The surface this binder covered in the models was a patchwork of loops and short stretches of strand on an LppP/LprE family lipoprotein from Dietzia sp. oral taxon 368. An 81-residue helical minibinder lay against it, mainly using its first two helices. All structures and outcomes here came from prediction rather than measurement, and real binding may differ.

The target sequence: MRAGPPQRRANPIVHCMIADAVATLAPFPSLPEVKWSTDPIEDNVSSDSELSAALVTLEGATISSPIHVLLFHRGKFLGTATDQAIPGVQLLDNASTSTEVAIAFKELGTPHAGQPTWTGTATFRWLDSRVYRSGELPYGITSSFPRRGDGK

The starting binder: MSAEKRKRMLLLRFVHKLLFSVNIGADFEYELDRILRKNPDLTAEDLLRAAREYAKTPEGKEASKILDEVIEKLEEFIRRQ

This is the structural model for those sequences.
Amino acid sequence: MRAGPPQRRANPIVHCMIADAVATLAPFPSLPEVKWSTDPIEDNVSSDSELSAALVTLEGATISSPIHVLLFHRGKFLGTATDQAIPGVQLLDNASTSTEVAIAFKELGTPHAGQPTWTGTATFRWLDSRVYRSGELPYGITSSFPRRGDGK
Amino acid sequence: MSAEKRKRMLLLRFVHKLLFSVNIGADFEYELDRILRKNPDLTAEDLLRAAREYAKTPEGKEASKILDEVIEKLEEFIRRQ
């Protein structure tokens, strides 16, 4: 088996960008006393990218803890990819480019249910000075980033 | 960051990647979540022990090829700490 990619060395500038963005997040509604961690689960944040992301969760998280996807344009925080923080989120680094962030979603399974869990992907793309999304979001999950052709 | 907090963060990152790389099933996902919630000082060795115990259950035996991969990845993760 091929060894995994080397751990990215912490970049102090990138860490500050992420920490500043985290500081703007509202408390998670059902756990308002728990802080968002400034140490992302994963990220590809770069000042050289038109679009890049950091995935952040609560301090003391488990796999069912909520995740926000923080989106950045050339290091400037744009907002969260979805309005709600949710569990089961992965950055698809191999499907992401300097202009696109691809995110996988997985509904965490229910024991003994017998039905397959939902999975899906969404892509966020920097185009013409804005972020547009495509693909699917989990049921009931909304985003402030429009699809092309949304709204007039 | 303390050595314990760093070890926990690395374990969480590993587990998150695991959830999407192999389909380990809802029963083991719930067990992982329960263990992580109840044990703030959980180590990767503790998780490896839990995976090996799960492998002995009917659900784990049914998913034996996937679970062998999970165990191998955990063993490698532990060696590289």

Each candidate carried one or two swaps and was compared with the parent sequence, meaning the best design up to that point.

Predicted binding under serine in place of the binder's Leu36 was severely impaired. The leucine, on the second helix, had rested against the target's Thr62, and without it the model could not place the binder reliably. Serine was probably too small and polar to cover the threonine's methyl group.

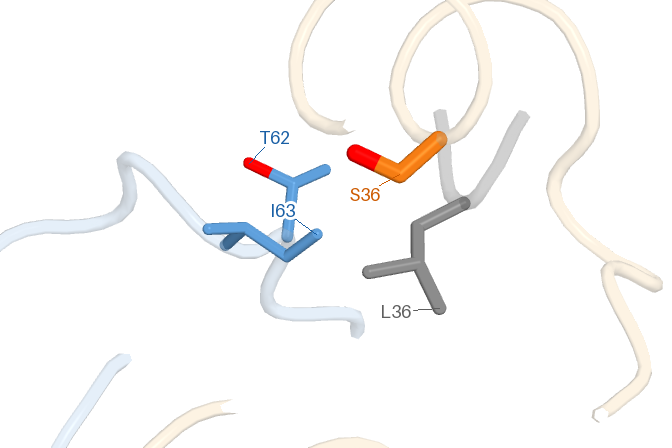
Serine in place of Leu36 near target Thr62 and Ile63, with the old side chain gray, the new one orange and target residues blue. Here and below, any dashes link polar atoms that lie close in one sampled model; the discussion ignores those that don't recur across predictions.

Judged against the parent sequence, a candidate with tyrosine in place of Phe20 and leucine in place of Glu29 had a far looser predicted hold. On the first helix, Phe20 had lain across the target's Gly88, Val89, Gln90, Ala104 and Lys106. On the second, Glu29 had formed a salt bridge with that lysine and a hydrogen bond to the target's Gly109 backbone. No convincing complex emerged, and either the added hydroxyl or the missing carboxylate could have been responsible.

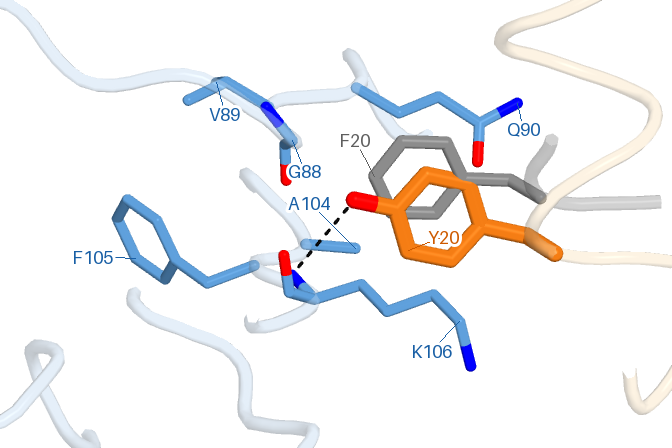
Tyrosine in place of Phe20, with target Gly88 to Gln90 and Ala104 to Lys106.

When leucine was introduced in place of Lys17, the modelled complex was much weaker. This first-helix lysine had paired with the target's Glu42, which leucine could not do, and the binder's position became uncertain. The site may have preferred a charged, water-friendly side chain.

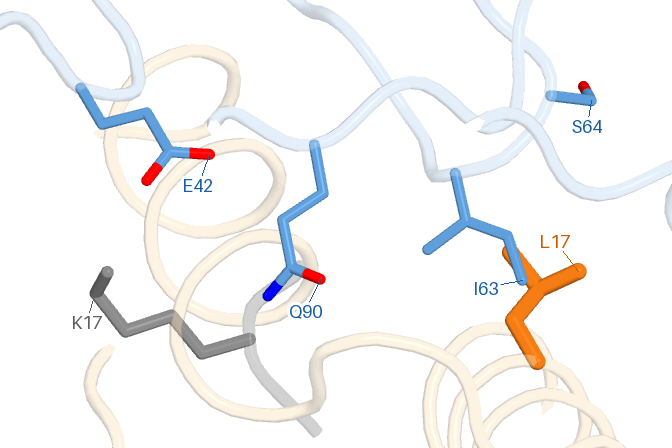
Leucine in place of Lys17, laid onto the earlier design's pose near target Glu42 and Gln90.

With tyrosine in place of Leu12 and arginine in place of Lys17, predicted binding came out stronger than for the parent sequence. Leu12, on the first helix, had touched the target's Ala61 and Thr62, and the broader ring also reached Ile41 and Thr57. Arg17 kept no steady contact, but salt bridges appeared from binder Lys5 to target Glu59 and from binder Arg13 to target Asp39. Both swaps were carried forward.

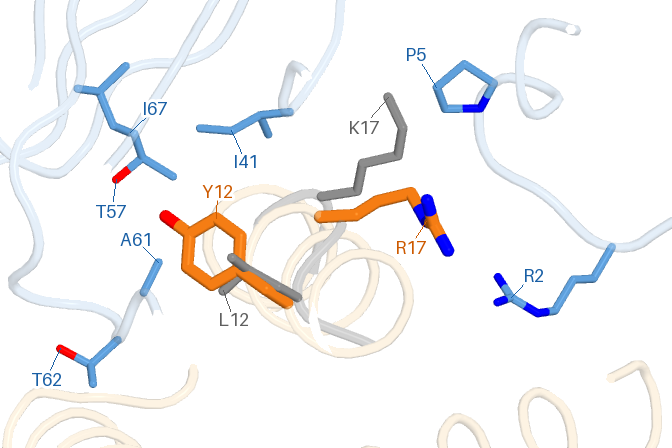
Tyrosine in place of Leu12 and arginine in place of Lys17, with target residues including Ile41, Thr57, Ala61 and Thr62.

Computed binding suffered badly under isoleucine in place of Arg13. Besides pairing with the target's Asp39, this first-helix arginine had leaned on Ile41 and hydrogen-bonded to the backbone of Pro40 and Ile41. Isoleucine offered neither charge nor side-chain hydrogen bonds, which may explain why the binder found no dependable position.

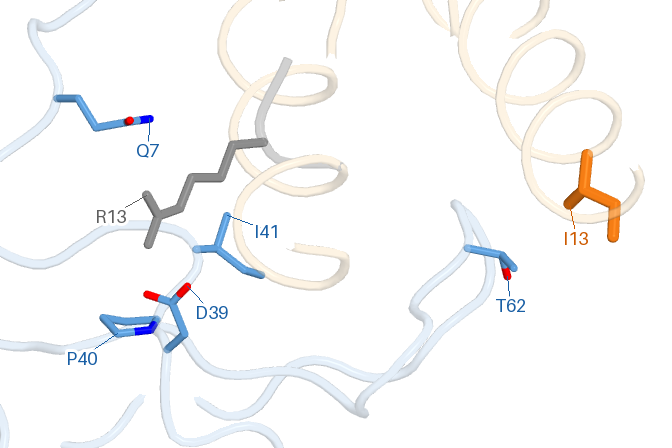
Isoleucine in place of Arg13, laid onto the earlier design's pose beside target Asp39, Pro40 and Ile41.

A candidate with isoleucine in place of Tyr12 and methionine in place of Arg13 had a much looser predicted grip than the parent sequence. The ring and the arginine's polar tip, both working around the target's Ile41, vanished together, and the model settled on no clear arrangement. Their separate costs could not be read.

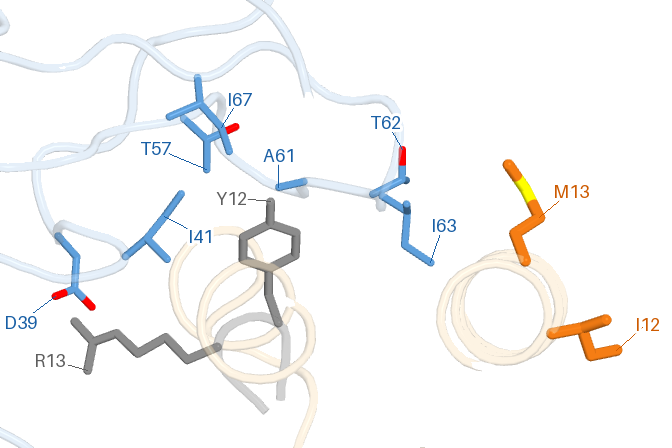
Isoleucine in place of Tyr12 and methionine in place of Arg13, laid onto the earlier design's pose near target Asp39, Ile41 and Thr62.

When lysine went back in place of Arg17, the predicted complex was essentially no different, and the parent sequence kept its arginine. Neither residue held a steady target contact. This pointed to Tyr12 as the source of the earlier gain, and suggested that leucine's cost at position 17 involved more than a lost salt bridge.

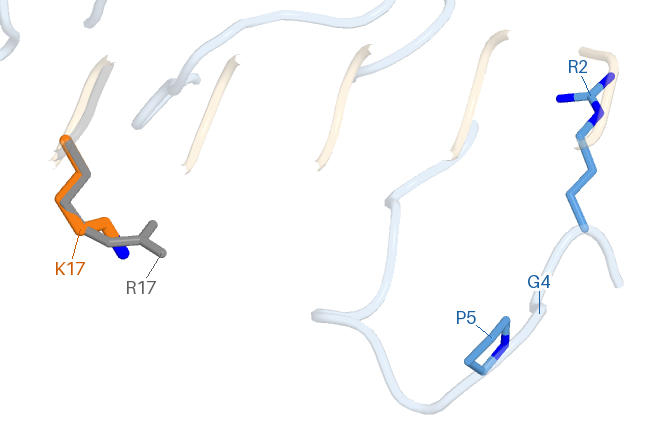
Lysine in place of Arg17, with target Arg2, Gly4 and Pro5.

With asparagine in place of His16, modelled binding came out stronger, and this became the parent sequence. The first-helix histidine had touched the target's Ile41 and Gln90 and hydrogen-bonded to the Val89 backbone. Asparagine kept only the hydrogen bond. Meanwhile, binder Arg6 and Met9 settled against target Asp39 and Ile41, respectively, and binder Arg17 paired with target Glu42, while links to the target's Glu59 and Gly60 faded. The smaller side chain perhaps let the helix seat itself better.

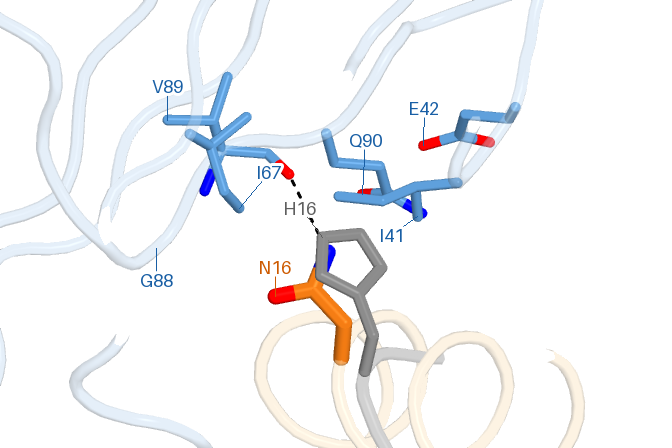
Asparagine in place of His16, with target residues including Ile41, Val89 and Gln90.

Predicted binding was heavily impaired under arginine in place of Met9 and glycine in place of Tyr12. Met9 had covered the target's Asp39 and Ile41, one helical turn from the tyrosine, and no trustworthy complex remained. Glycine removed the ring and tends to destabilize helices, though the new charge beside Ile41 could also have hurt.

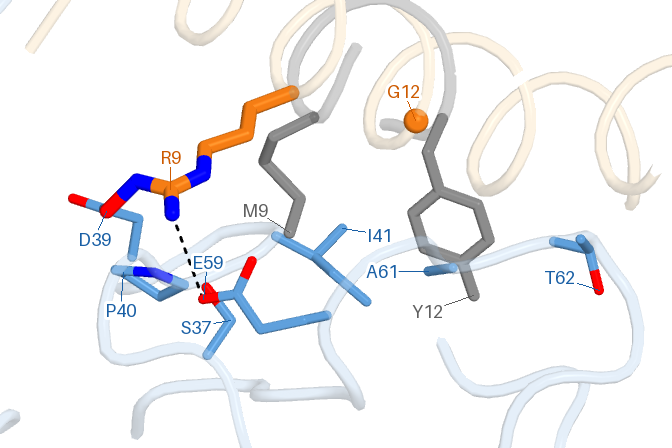
Arginine in place of Met9 and glycine in place of Tyr12, near target Asp39, Ile41, Ala61 and Thr62.

Against the parent sequence, the candidate with aspartate in place of Leu36 had a far looser computed hold. The leucine had by then been touching both Thr62 and Ile63 of the target, and its replacement left the docking unresolved. As with serine, a short polar group seemed a poor substitute for a greasy one.

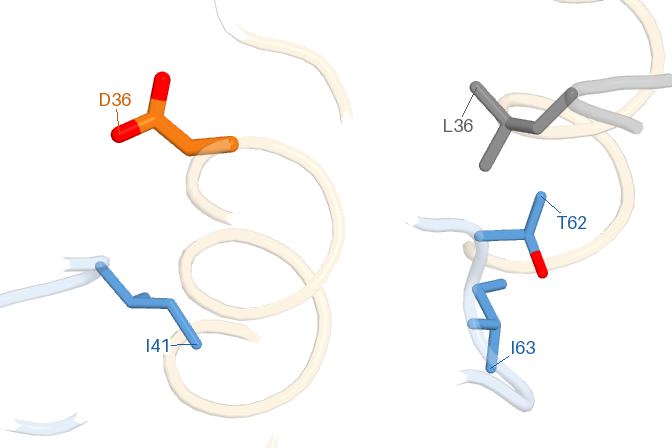
Aspartate in place of Leu36, laid onto the earlier design's pose near target Thr62 and Ile63.

When methionine was introduced in place of Leu19, the modelled complex was about as tight as before. It preserved this first-helix position's contact with the target's Ile63 and its backbone hydrogen bond to Lys106, and also reached Leu108. The extra reach brought no clear benefit, so leucine stayed.

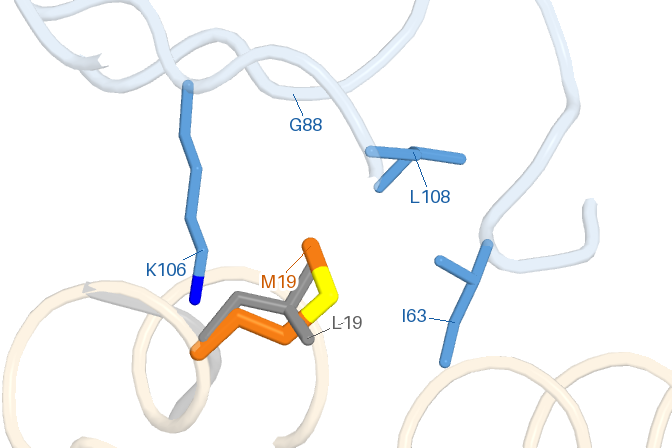
Methionine in place of Leu19, with target Ile63, Lys106 and Leu108.

With glutamate in place of Tyr12, predicted binding came out far weaker. Where the ring had spanned the target's Ile41, Thr57, Ala61 and Thr62, glutamate only grazed Gly60 and Ala61. The binder's Arg6 also let go of target Asp39, and its Met9 of target Ile41. This largely nonpolar patch apparently suited a ring much better than a negative charge.

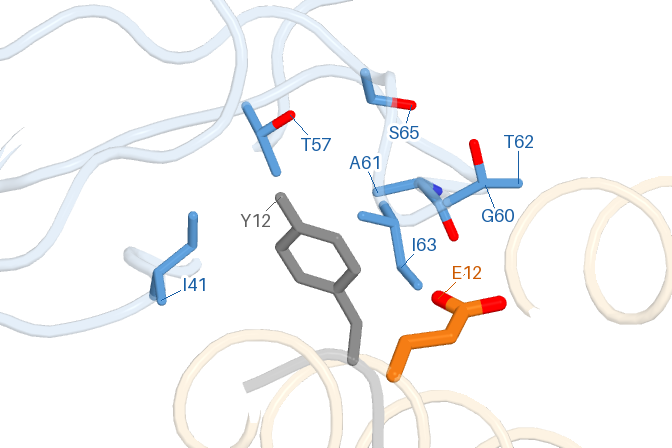
Glutamate in place of Tyr12, with target residues including Ile41, Thr57, Gly60, Ala61 and Thr62.

Expected binding dropped sharply under leucine in place of Tyr30 and asparagine in place of Arg37, both on the second helix. Leucine lost the tyrosine's contact with the target's Pro111, while asparagine packed against Thr62, which arginine had only brushed. Binder Arg6, Arg13 and Leu36 also shed contacts, hinting at a wider shift that could not be pinned on either swap.

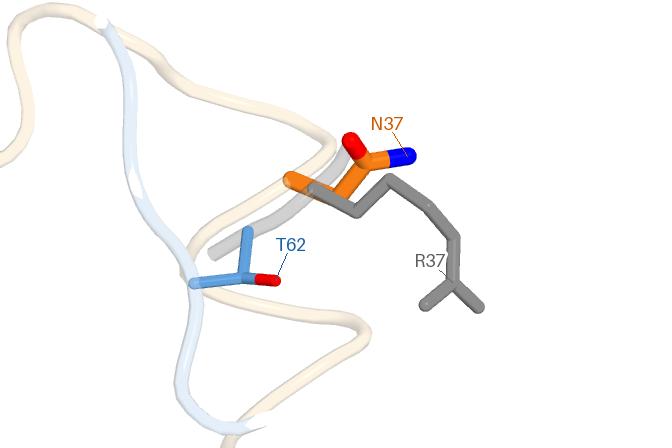
Asparagine in place of Arg37, beside target Thr62.

The predicted hold of a candidate with valine in place of Arg8 and isoleucine in place of Leu19 was much looser than the parent sequence's. Arg8, on the first helix, had hydrogen-bonded to the target's Ala61 backbone, and Leu19 had sat against its Ile63. The model lost confidence in the binder's placement. Valine could not supply that bond, and both new side chains branched close to the backbone, which helices tend to disfavor.

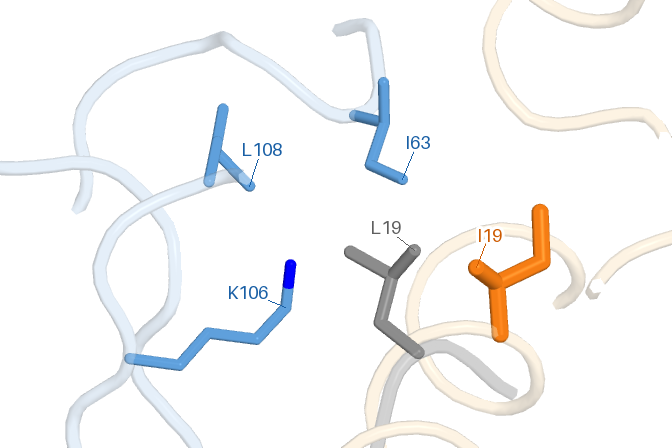
Isoleucine in place of Leu19, with target Ile63, Lys106 and Leu108.

When histidine was introduced in place of Met9 along with phenylalanine in place of Arg13, the computed complex was far weaker. Stiff rings replaced flexible chains that had both lain on the target's Ile41, and no reliable binding position was found. Losing the arginine's hydrogen bonds was a plausible cause, though histidine may have contributed.

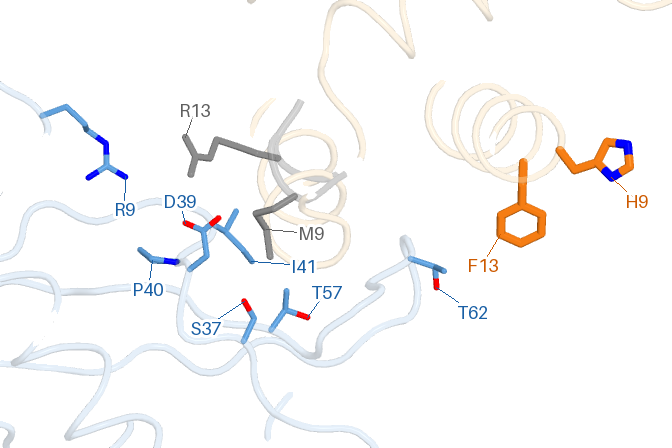
Histidine in place of Met9 and phenylalanine in place of Arg13, laid onto the earlier design's pose near target Asp39, Pro40 and Ile41.

With arginine in place of Tyr30 and methionine in place of Leu36, predicted binding came out stronger, and both swaps entered the parent sequence. Arg30 gave up the target's Pro111, and Met36 kept Thr62 but not Ile63. Binder Arg6 and Met9 gained contacts with target Pro40 as binder Arg13 lost its own, and binder Glu29 lost its salt bridge to target Lys106. These trades did not readily explain the gain, but they suggested that the Pro111 contact was dispensable.

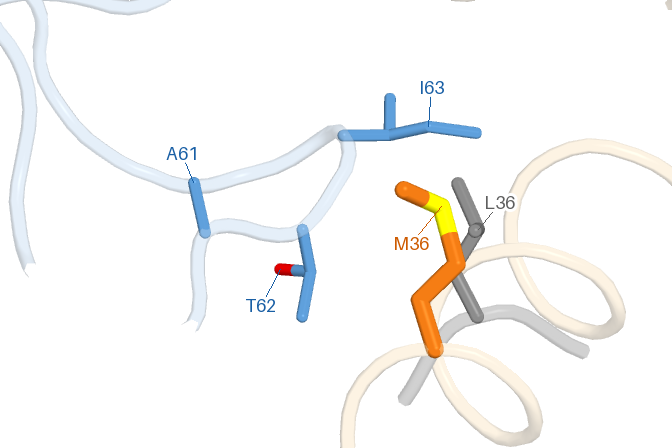
Methionine in place of Leu36, with target Ala61, Thr62 and Ile63.

Modelled binding was impaired under tyrosine in place of Glu29 and isoleucine in place of Arg37, so neither was kept. Tyrosine still touched the target's Leu108 but lacked the glutamate's hydrogen bond to the Gly109 backbone, and isoleucine packed on Thr62. The second helix gained packing while the first lost contacts with target Pro40 and Lys106, perhaps because the binder had tilted.

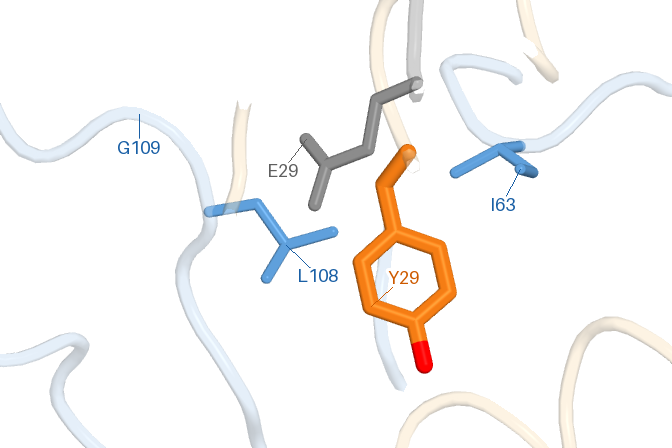
Tyrosine in place of Glu29, with target Ile63, Leu108 and Gly109.

The best design overall carried Tyr12, Asn16, Arg17, Arg30 and Met36. It was predicted to bind far better than the starting binder, with a confidently modelled interface.

Its sequence: MSAEKRKRMLLYRFVNRLLFSVNIGADFERELDRIMRKNPDLTAEDLLRAAREYAKTPEGKEASKILDEVIEKLEEFIRRQ

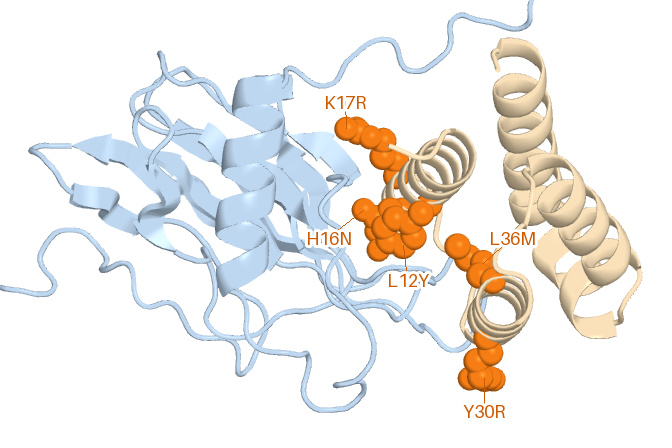
The whole final complex, with the target pale blue, the binder pale orange and side chains that differ from the start as orange spheres.

Taken together, the predictions favored a first helix that covered the target's Ile41 with a mix of packing and hydrogen bonds. That meant an aromatic ring at binder position 12, reaching across to target Thr57, Ala61 and Thr62, and arginine at 13 to bond with the target backbone. They also favored a compact asparagine at 16, lysine or arginine at 17, leucine or methionine at 19 against target Ile63, and a sizeable nonpolar side chain at 36 against target Thr62.

The binder's Arg8, Met9, Phe20 and Glu29 were changed only in pairs that fared worse, so the case for keeping each was less certain. Its Asp33, hydrogen-bonded along target Thr62 to Ser64, was never tested. The swaps the predictions most clearly warned against were an acid at 12, a purely hydrophobic residue at 13 or 17, and a short polar one at 36.